Scientist: The starting design is a 91-residue minibinder against an antibiotic biosynthesis monooxygenase from Actinomycetes.

Target sequence: MIHLYLHACVLPGRRADLERFLVEARPVYEEPDGVSVRLQWSLDDPDAFVEIMDYPDDASYRRDQLRVESDPRMRALLARWHDLLASGPVVTVFEDVPIDPSAR

Starting design: MSERARRRVVDRIRELLRESGYREMDIEPEDLKHSPKRDAYWTFFYVDGRVAQVDIPRKPEGELIYYDVTVKWFGERGQPPLYVFEVVEPR

A model of the two together, with the target as the first chain:
């Protein structure tokens, strides 16, 4: 599974606005099979968050990168998301690694 | 960041993009948002329908302020920035 992490901050007082935005955006973000979105608030900085896009595999992740540019609904959502941010997001991408107990 | 420095940044971005063969870029000096928390400037903008991101840390040093400008495609992994350059102004 591939995880895209969008690290950013909201403008002061906009936490609830981001949450409401994601409720509205979720059906559009999650239209491709197996794609999900999650939100995590920092416990250290009340305006800092991570938005997480989960993808079944690398091909799914790559297709969604193209969809951001080609789907007018995604462009409109990006513009609304942009208006909530206090800073330029940092993007990191990770792949799950199974961690199994040793055979005993 | 002064209005003049903002214009220098945007003009350079447009110049580099046109030199790379892009035609339309939706960025103006006033679009650069200030982030007090990071002491930086940033925005998203469109380049021929594709989303780009600019990030500009403000680095005061002595009597000068250095603005280190990074331009990249939004959301891409494993790619170097499209452009990296610096703009300097008096403090």
């Amino acid at each position: 599974m591939i995880h895209l992490y969008l690290h950013a901050c909201v403008l002061p007082g906009r936490r609830a606005d981001l949450e409401r935005f994601l409720v509205e955006a979720r059906p559009v973000y999650e239209e491709p099979d197996g794609v999900s979105v999650r939100l995590q608030w920092s416990l250290d900085d009340p305006d800092a968050f991570v938005e997480i896009m989960d993808y079944p595999d690398d091909a799914s992740y790559r297709r969604d990168q193209l969809r951001v540019e080609s789907d007018p609904r995604m462009r409109a959502l990006l513009a609304r998301w942009h208006d909530l941010l206090a800073s330029g997001p940092v993007v990191t991408v990770f792949e799950d690694v199974p961690i199994d107990p040793s055979a005993r | 960041m002064s209005e003049r420095a903002r214009r220098r940044v945007v003009d350079r971005i447009r110049e580099l993009l046109r030199e790379s063969g892009y035609r339309e870029m939706d960025i103006e000096p006033e679009d650069l948002k200030h982030s007090p928390k990071r002491d930086a400037y940033w925005t998203f903008f469109y380049v021929d329908g594709r989303v780009a991101q600019v990030d500009i840390p403000r680095k005061p040093e002595g009597e000068l302020i250095y603005y280190d400008v990074t331009v990249k495609w939004f959301g891409e992994r494993g790619q170097p920035p499209l452009y990296v350059f610096e703009v300097v102004e008096p403090r």

How does the binder sit?

Colleague: All the structures and outcomes here are computed, and none is measured. Three binder strands and nearby loops lie against the target. Binder Trp42 covers target His82 and the loop from Leu85 to Pro89, while binder Phe44, Val51 and Phe74 meet the target helix bearing Leu78, Trp81 and His82. Binder Lys37, Arg50 and Arg77 form salt bridges with acidic target residues.

Scientist: What happens with leucine in place of Val51, the third-strand residue resting on target Leu78?

Colleague: It comes out behind in the prediction, with no reliable binding pose. Leucine is longer and lacks valine's strand-favoring beta branch, so it may fit less well.

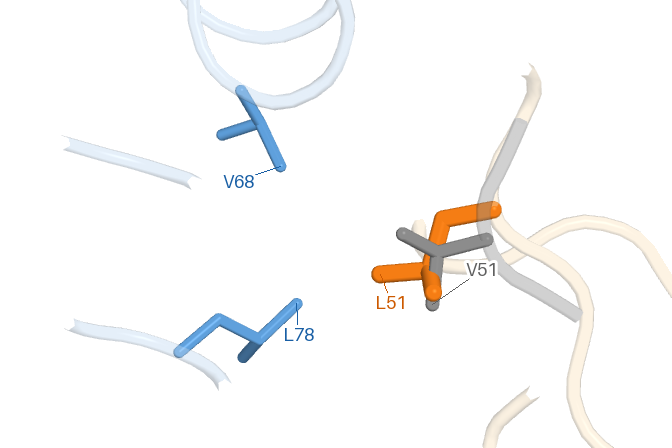
Leucine in place of binder Val51 near target Val68 and Leu78, with the old side chain gray, the new one orange and target residues blue. Only one of the repeated predictions is pictured each time, with dashes for its possible hydrogen bonds; only those that persist from model to model count as bonds in the text.

Scientist: And isoleucine in place of Phe74, which reaches from a binder loop to target Leu6, Leu78 and Trp81?

Colleague: The modelled interaction gets much weaker, and the binder's placement becomes uncertain. Isoleucine is also hydrophobic, but probably cannot span that patch as a broad, flat ring does.

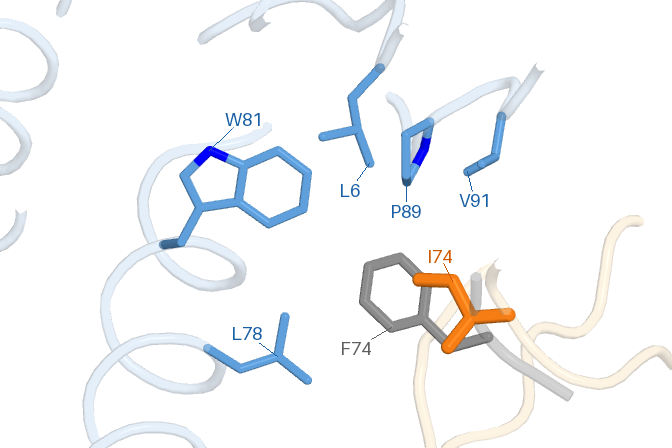
Isoleucine in place of binder Phe74, with target Leu6, Leu78, Trp81, Pro89 and Val91.

Scientist: Binder Arg50, on the third strand, lies against target Glu69 in a salt bridge. What about asparagine there?

Colleague: That is expected to hurt greatly. No dependable pose emerges, but short, neutral asparagine would presumably lose both the reach and the charge pairing.

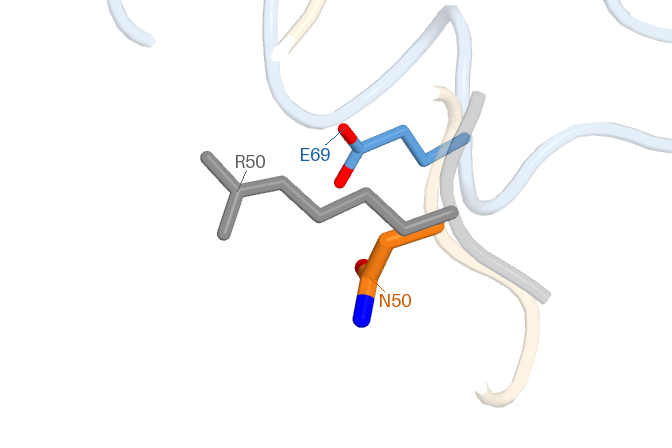
Asparagine in place of binder Arg50, with target Glu69.

Scientist: Take glutamate in place of Tyr46 with glutamine in place of Asp55. The second-strand tyrosine leans on target Arg75, and the third-strand aspartate grazes target Gly88.

Colleague: The pair is predicted to destabilize the complex severely, leaving its geometry unclear. An opposite charge may be a poor replacement for a ring lying against arginine, though either substitution could be responsible.

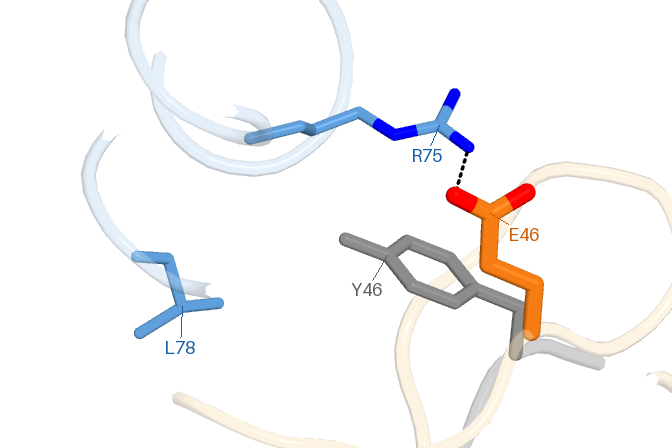
Glutamate in place of binder Tyr46, with target Arg75 and Leu78.

Scientist: What about aspartate in place of that same Tyr46, plus glutamine in place of Gly75, a loop residue whose backbone hydrogen-bonds to target Tyr61?

Colleague: This variant falls behind in the prediction and has no settled pose. Losing the tyrosine ring is again a plausible cost, but the glutamine's effect cannot be separated from it.

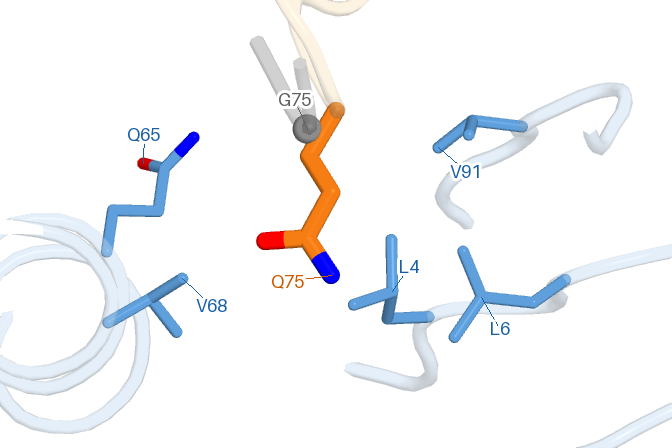
Glutamine in place of binder Gly75, with target Leu4, Leu6, Gln65, Val68 and Val91.

Scientist: On the binder's second strand, Thr43 hydrogen-bonds to target His82. How does glutamine fare there?

Colleague: The modelled interaction weakens, and the new contacts are uncertain. Glutamine can form hydrogen bonds too, but its polar group may sit too far from the backbone.

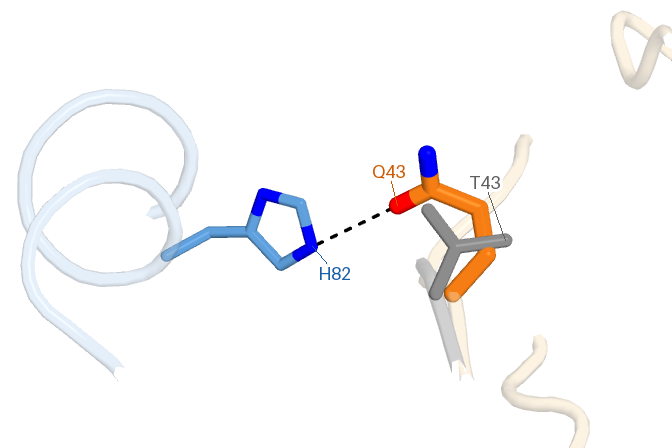
Glutamine in place of binder Thr43, with target His82.

Scientist: Next door, binder Phe44 touches target Trp81, His82 and Pro89. What does serine in its place do?

Colleague: It is expected to hurt, and the binder cannot be placed reliably. A small polar side chain probably leaves this largely nonpolar surface poorly covered.

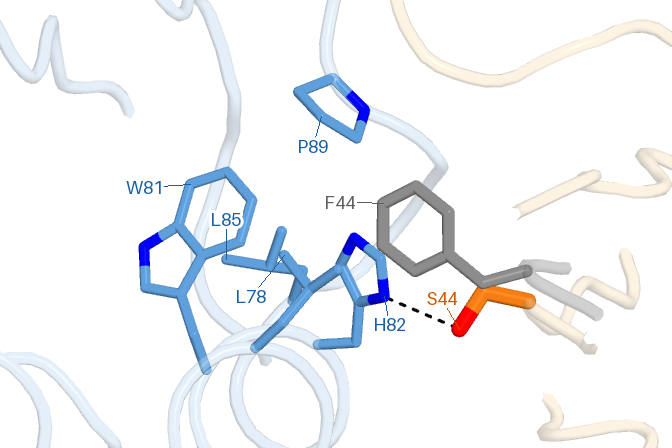
Serine in place of binder Phe44, with target Leu78, Trp81, His82, Leu85 and Pro89.

Scientist: And threonine in place of Gln53? That third-strand glutamine rests on target Pro89 and hydrogen-bonds to its backbone.

Colleague: Threonine is predicted to destabilize the complex. There is no trustworthy pose to inspect, but it may be too short to reach that backbone.

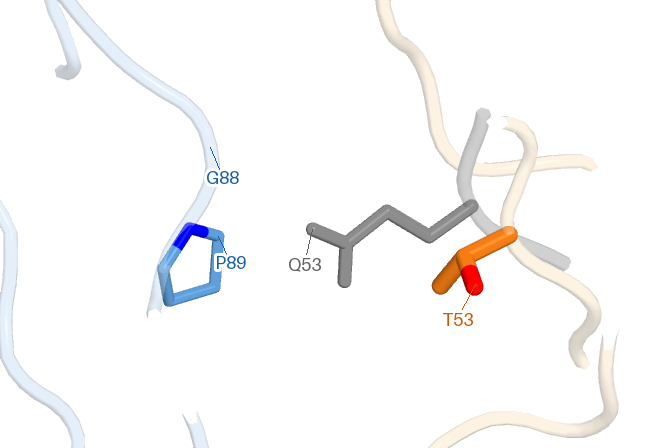
Threonine in place of binder Gln53, with target Gly88 and Pro89.

Scientist: Suppose histidine goes in place of Phe44, the ring against target Trp81, His82 and Pro89.

Colleague: It comes out far behind in the prediction, without a clear binding arrangement. A ring alone seems insufficient, and histidine's polar nitrogens may be costly to bury here.

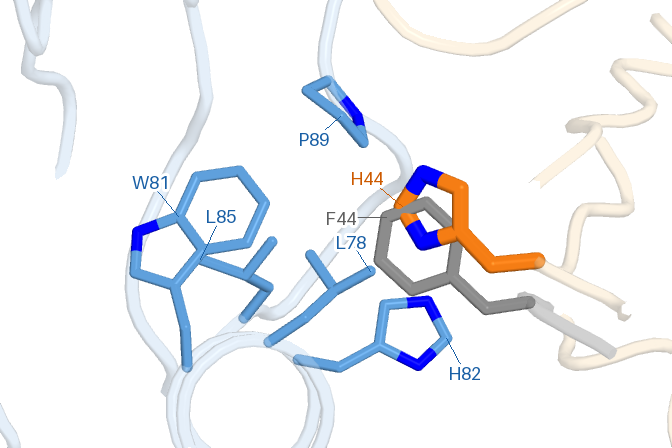
Histidine in place of binder Phe44, with target Leu78, Trp81, His82, Leu85 and Pro89.

Scientist: How about arginine in place of Val51, at the contact with target Leu78?

Colleague: The modelled interaction gets weaker, and the pose is doubtful. A long, charged side chain probably suits this spot less than compact valine. The starting design remains the parent sequence, on which variants are built.

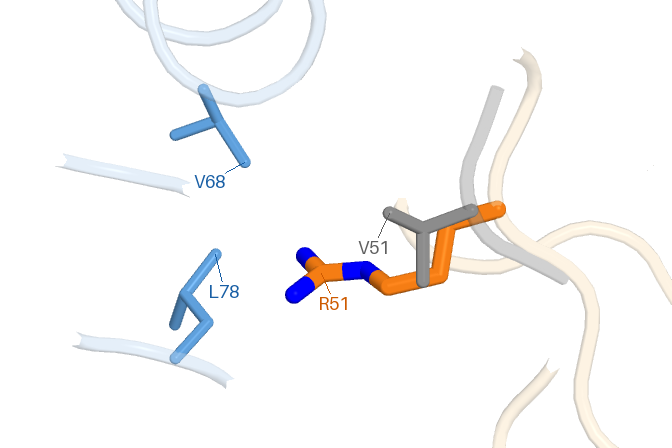
Arginine in place of binder Val51, with target Val68 and Leu78.

Scientist: What about leucine in place of Phe44, again beside target Trp81, His82 and Pro89?

Colleague: That comes out far ahead in the prediction and becomes the parent sequence. Leu44 lies against target His82 and hydrogen-bonds to it through the binder backbone, while binder Phe74 gains contact with target Pro89. Leucine may keep the site nonpolar while its smaller bulk lets the strand settle better.

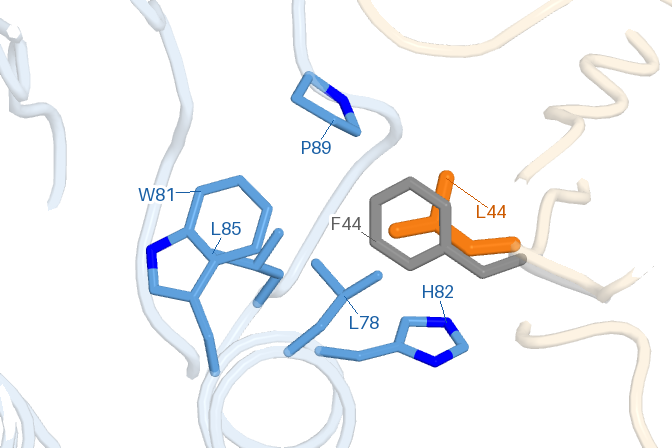
Leucine in place of binder Phe44, with target Leu78, Trp81, His82, Leu85 and Pro89.

Scientist: On that parent, what does asparagine in place of Gln79 do? This binder loop residue has no lasting target contact.

Colleague: The prediction is essentially unchanged, so Gln79 stays. Binder Phe74 picks up target Leu78, but the asparagine makes no consistent contact either, which likely explains the indifference.

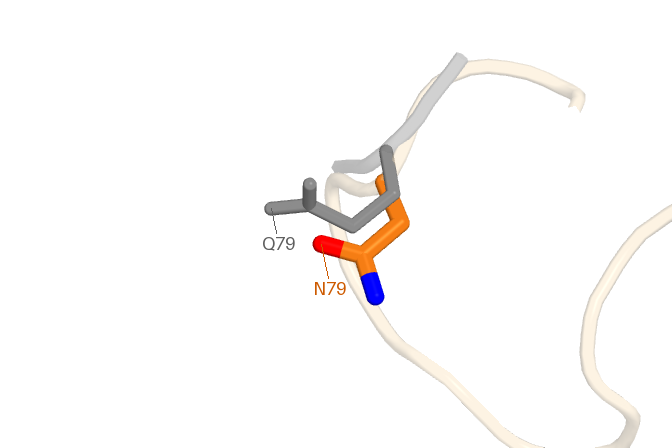
Asparagine in place of binder Gln79, with no target residue near enough to show.

Scientist: And leucine in place of Gly75? In this parent, the glycine only brushes target Tyr61, Gln65 and Val91.

Colleague: It is expected to help, and it joins the parent sequence. Leu75 nestles among target Leu4, Leu6, Val68 and Val91, and its backbone hydrogen-bonds to target Tyr61 and Gln65. Binder Phe74 trades target Pro89 for Leu78, and binder Ser35 loses contact with target Ser87. The gain probably comes from filling space that glycine leaves empty.

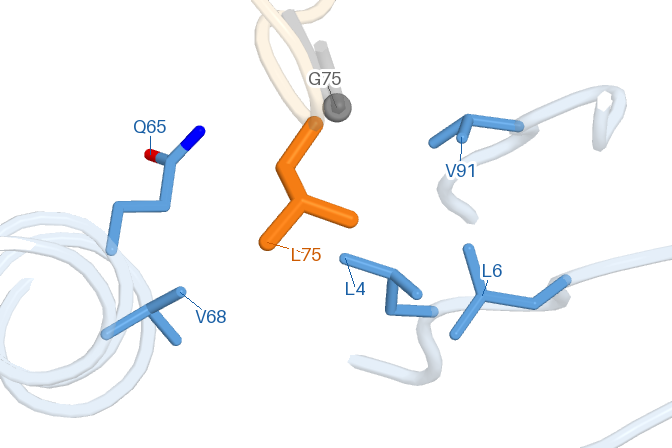
Leucine in place of binder Gly75, with target Leu4, Leu6, Gln65, Val68 and Val91.

Scientist: Consider glutamate in place of Leu75, in that pocket, with serine in place of Lys33. The first-strand lysine now touches target His82 and pairs with target Asp83.

Colleague: Together they are predicted to destabilize the complex greatly, and no convincing pose remains. Losing a salt bridge could contribute, as could burying a negative charge among nonpolar residues.

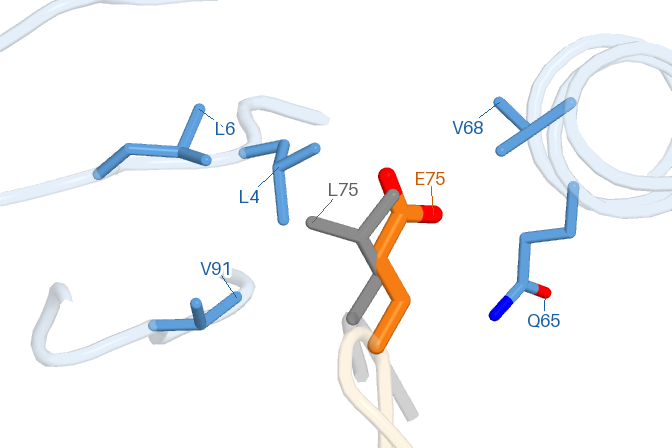
Glutamate in place of binder Leu75, with target Leu4, Leu6, Gln65, Val68 and Val91.

Scientist: What of alanine in place of Val51 with lysine in place of Arg77? The valine touches target Leu78, and its backbone hydrogen-bonds to target Glu69. The loop arginine pairs with target Asp58 and rests on target Tyr61 and Val93, near the target's like-charged Arg62.

Colleague: The modelled interaction gets far weaker. Ala51 scarcely reaches its two partners, whereas Lys77 keeps the arginine's contacts and adds a backbone hydrogen bond to target Tyr61. Binder Ser35 regains target Ser87, and binder Arg50 its salt bridge. Lost valine packing is a plausible cause, though the pair does not isolate it.

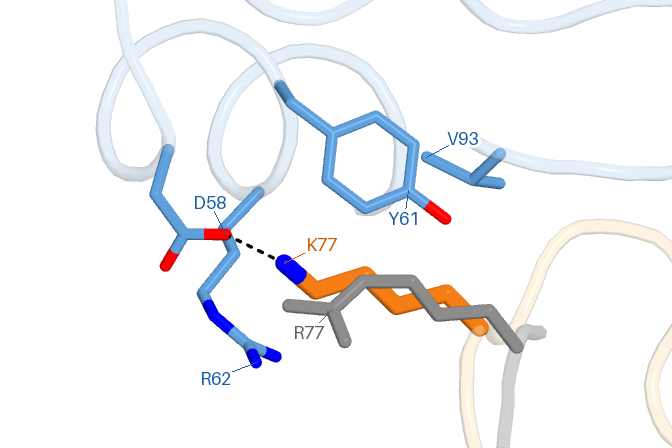
Lysine in place of binder Arg77, with target Asp58, Tyr61, Arg62 and Val93.

Scientist: And asparagine in place of Ser35, with tyrosine in place of the pocket residue Leu75? The first-strand serine hydrogen-bonds to the backbone of target Ala86.

Colleague: That variant comes out behind in the prediction. Asn35 touches target Ala86 and Ser87 without that bond. Tyr75 lies against target Val68 and Glu69 and keeps its backbone bond to target Gln65, but gives up target Leu4, Leu6, Tyr61 and Val91. The rigid ring may not fit the pocket, although the asparagine and shifting contacts elsewhere could also matter.

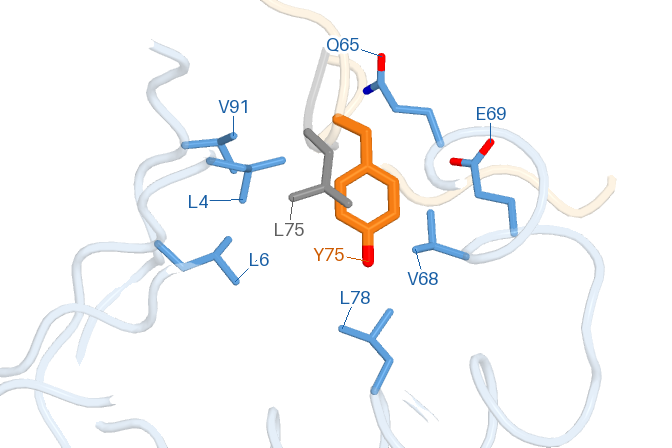
Tyrosine in place of binder Leu75, with target Leu4, Leu6, Gln65, Val68, Glu69, Leu78 and Val91.

Scientist: What about arginine in place of Leu75 with proline in place of Arg77? That changes both the pocket residue and the partner of target Asp58.

Colleague: The pair is predicted to stabilize the complex, and both enter the parent sequence. Binder Arg75 keeps the backbone bonds, touches target Leu4 and Gln65, hydrogen-bonds to target Tyr55 and Gln65, and forms a salt bridge with target Asp64. Pro77 loses the Asp58 pairing but lies along target Val91, Thr92 and Val93, and binder Ser35 regains target Ser87. Arginine may exploit the pocket's polar groups, while proline may stiffen the loop and relieve repulsion from target Arg62. Neither can be credited alone.

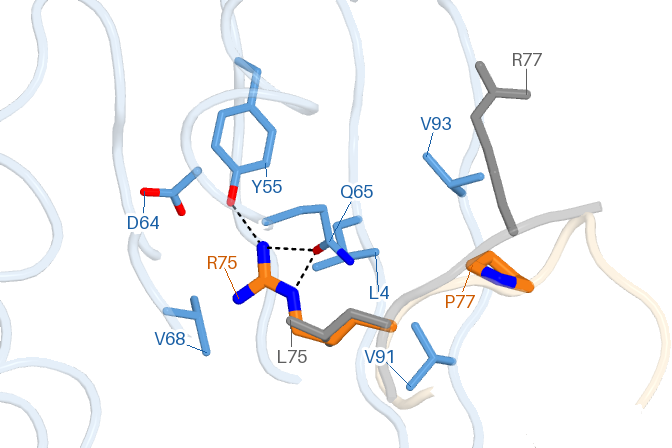
Arginine and proline in place of binder Leu75 and Arg77, with target Leu4, Tyr55, Asp64, Gln65, Val68, Val91 and Val93.

Scientist: How does asparagine do in place of Thr43, which still hydrogen-bonds to target His82?

Colleague: It is expected to hurt badly, and yields no credible pose. As with glutamine, an amide may fail to reproduce threonine's hydroxyl position and its preference for strands.

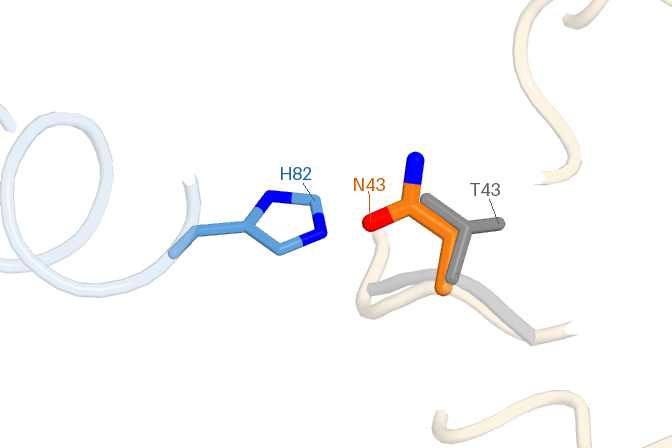
Asparagine in place of binder Thr43, laid onto the parent's pose beside target His82.

Scientist: Which design ranks highest overall?

Colleague: The one with Leu44, Arg75 and Pro77, which comes out far ahead of the start in the prediction and has a confidently modelled interface.

Final design: MSERARRRVVDRIRELLRESGYREMDIEPEDLKHSPKRDAYWTLFYVDGRVAQVDIPRKPEGELIYYDVTVKWFREPGQPPLYVFEVVEPR

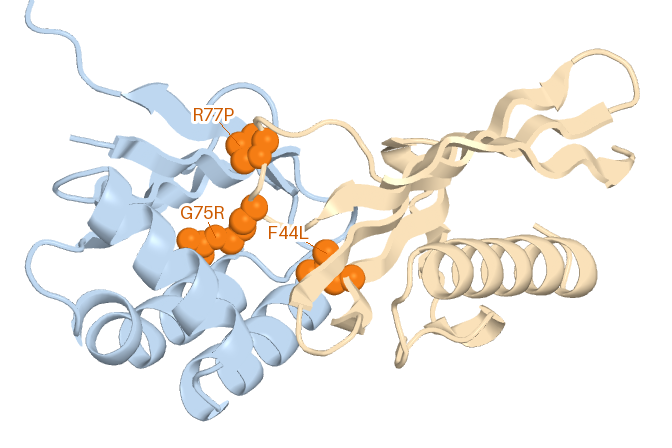
The whole final complex, with the target pale blue, the binder pale orange and side chains that differ from the start as orange spheres.

Scientist: So what does this target want from a binder?

Colleague: The predictions favor well-fitted nonpolar side chains against the target helix around Leu78 and His82: leucine at binder position 44, valine at 51 and phenylalanine at 74. Binder Trp42 covers the adjoining target loop, though no variant tests it. Around that core, they favor binder Thr43 and Gln53 for hydrogen bonds and Arg50 beside target Glu69. Support for keeping binder Lys33, Ser35 and Tyr46 comes only from paired substitutions.

At binder position 75, they favor a side chain that enters the pocket, either leucine or, better still, arginine accompanied by Pro77. They disfavor serine or histidine at 44, amides at 43, longer side chains at 51, shorter ones at 50 and 53, and loss of the ring at 74. Glutamate and tyrosine at 75 also look unfavorable, with less certainty because neither appears alone.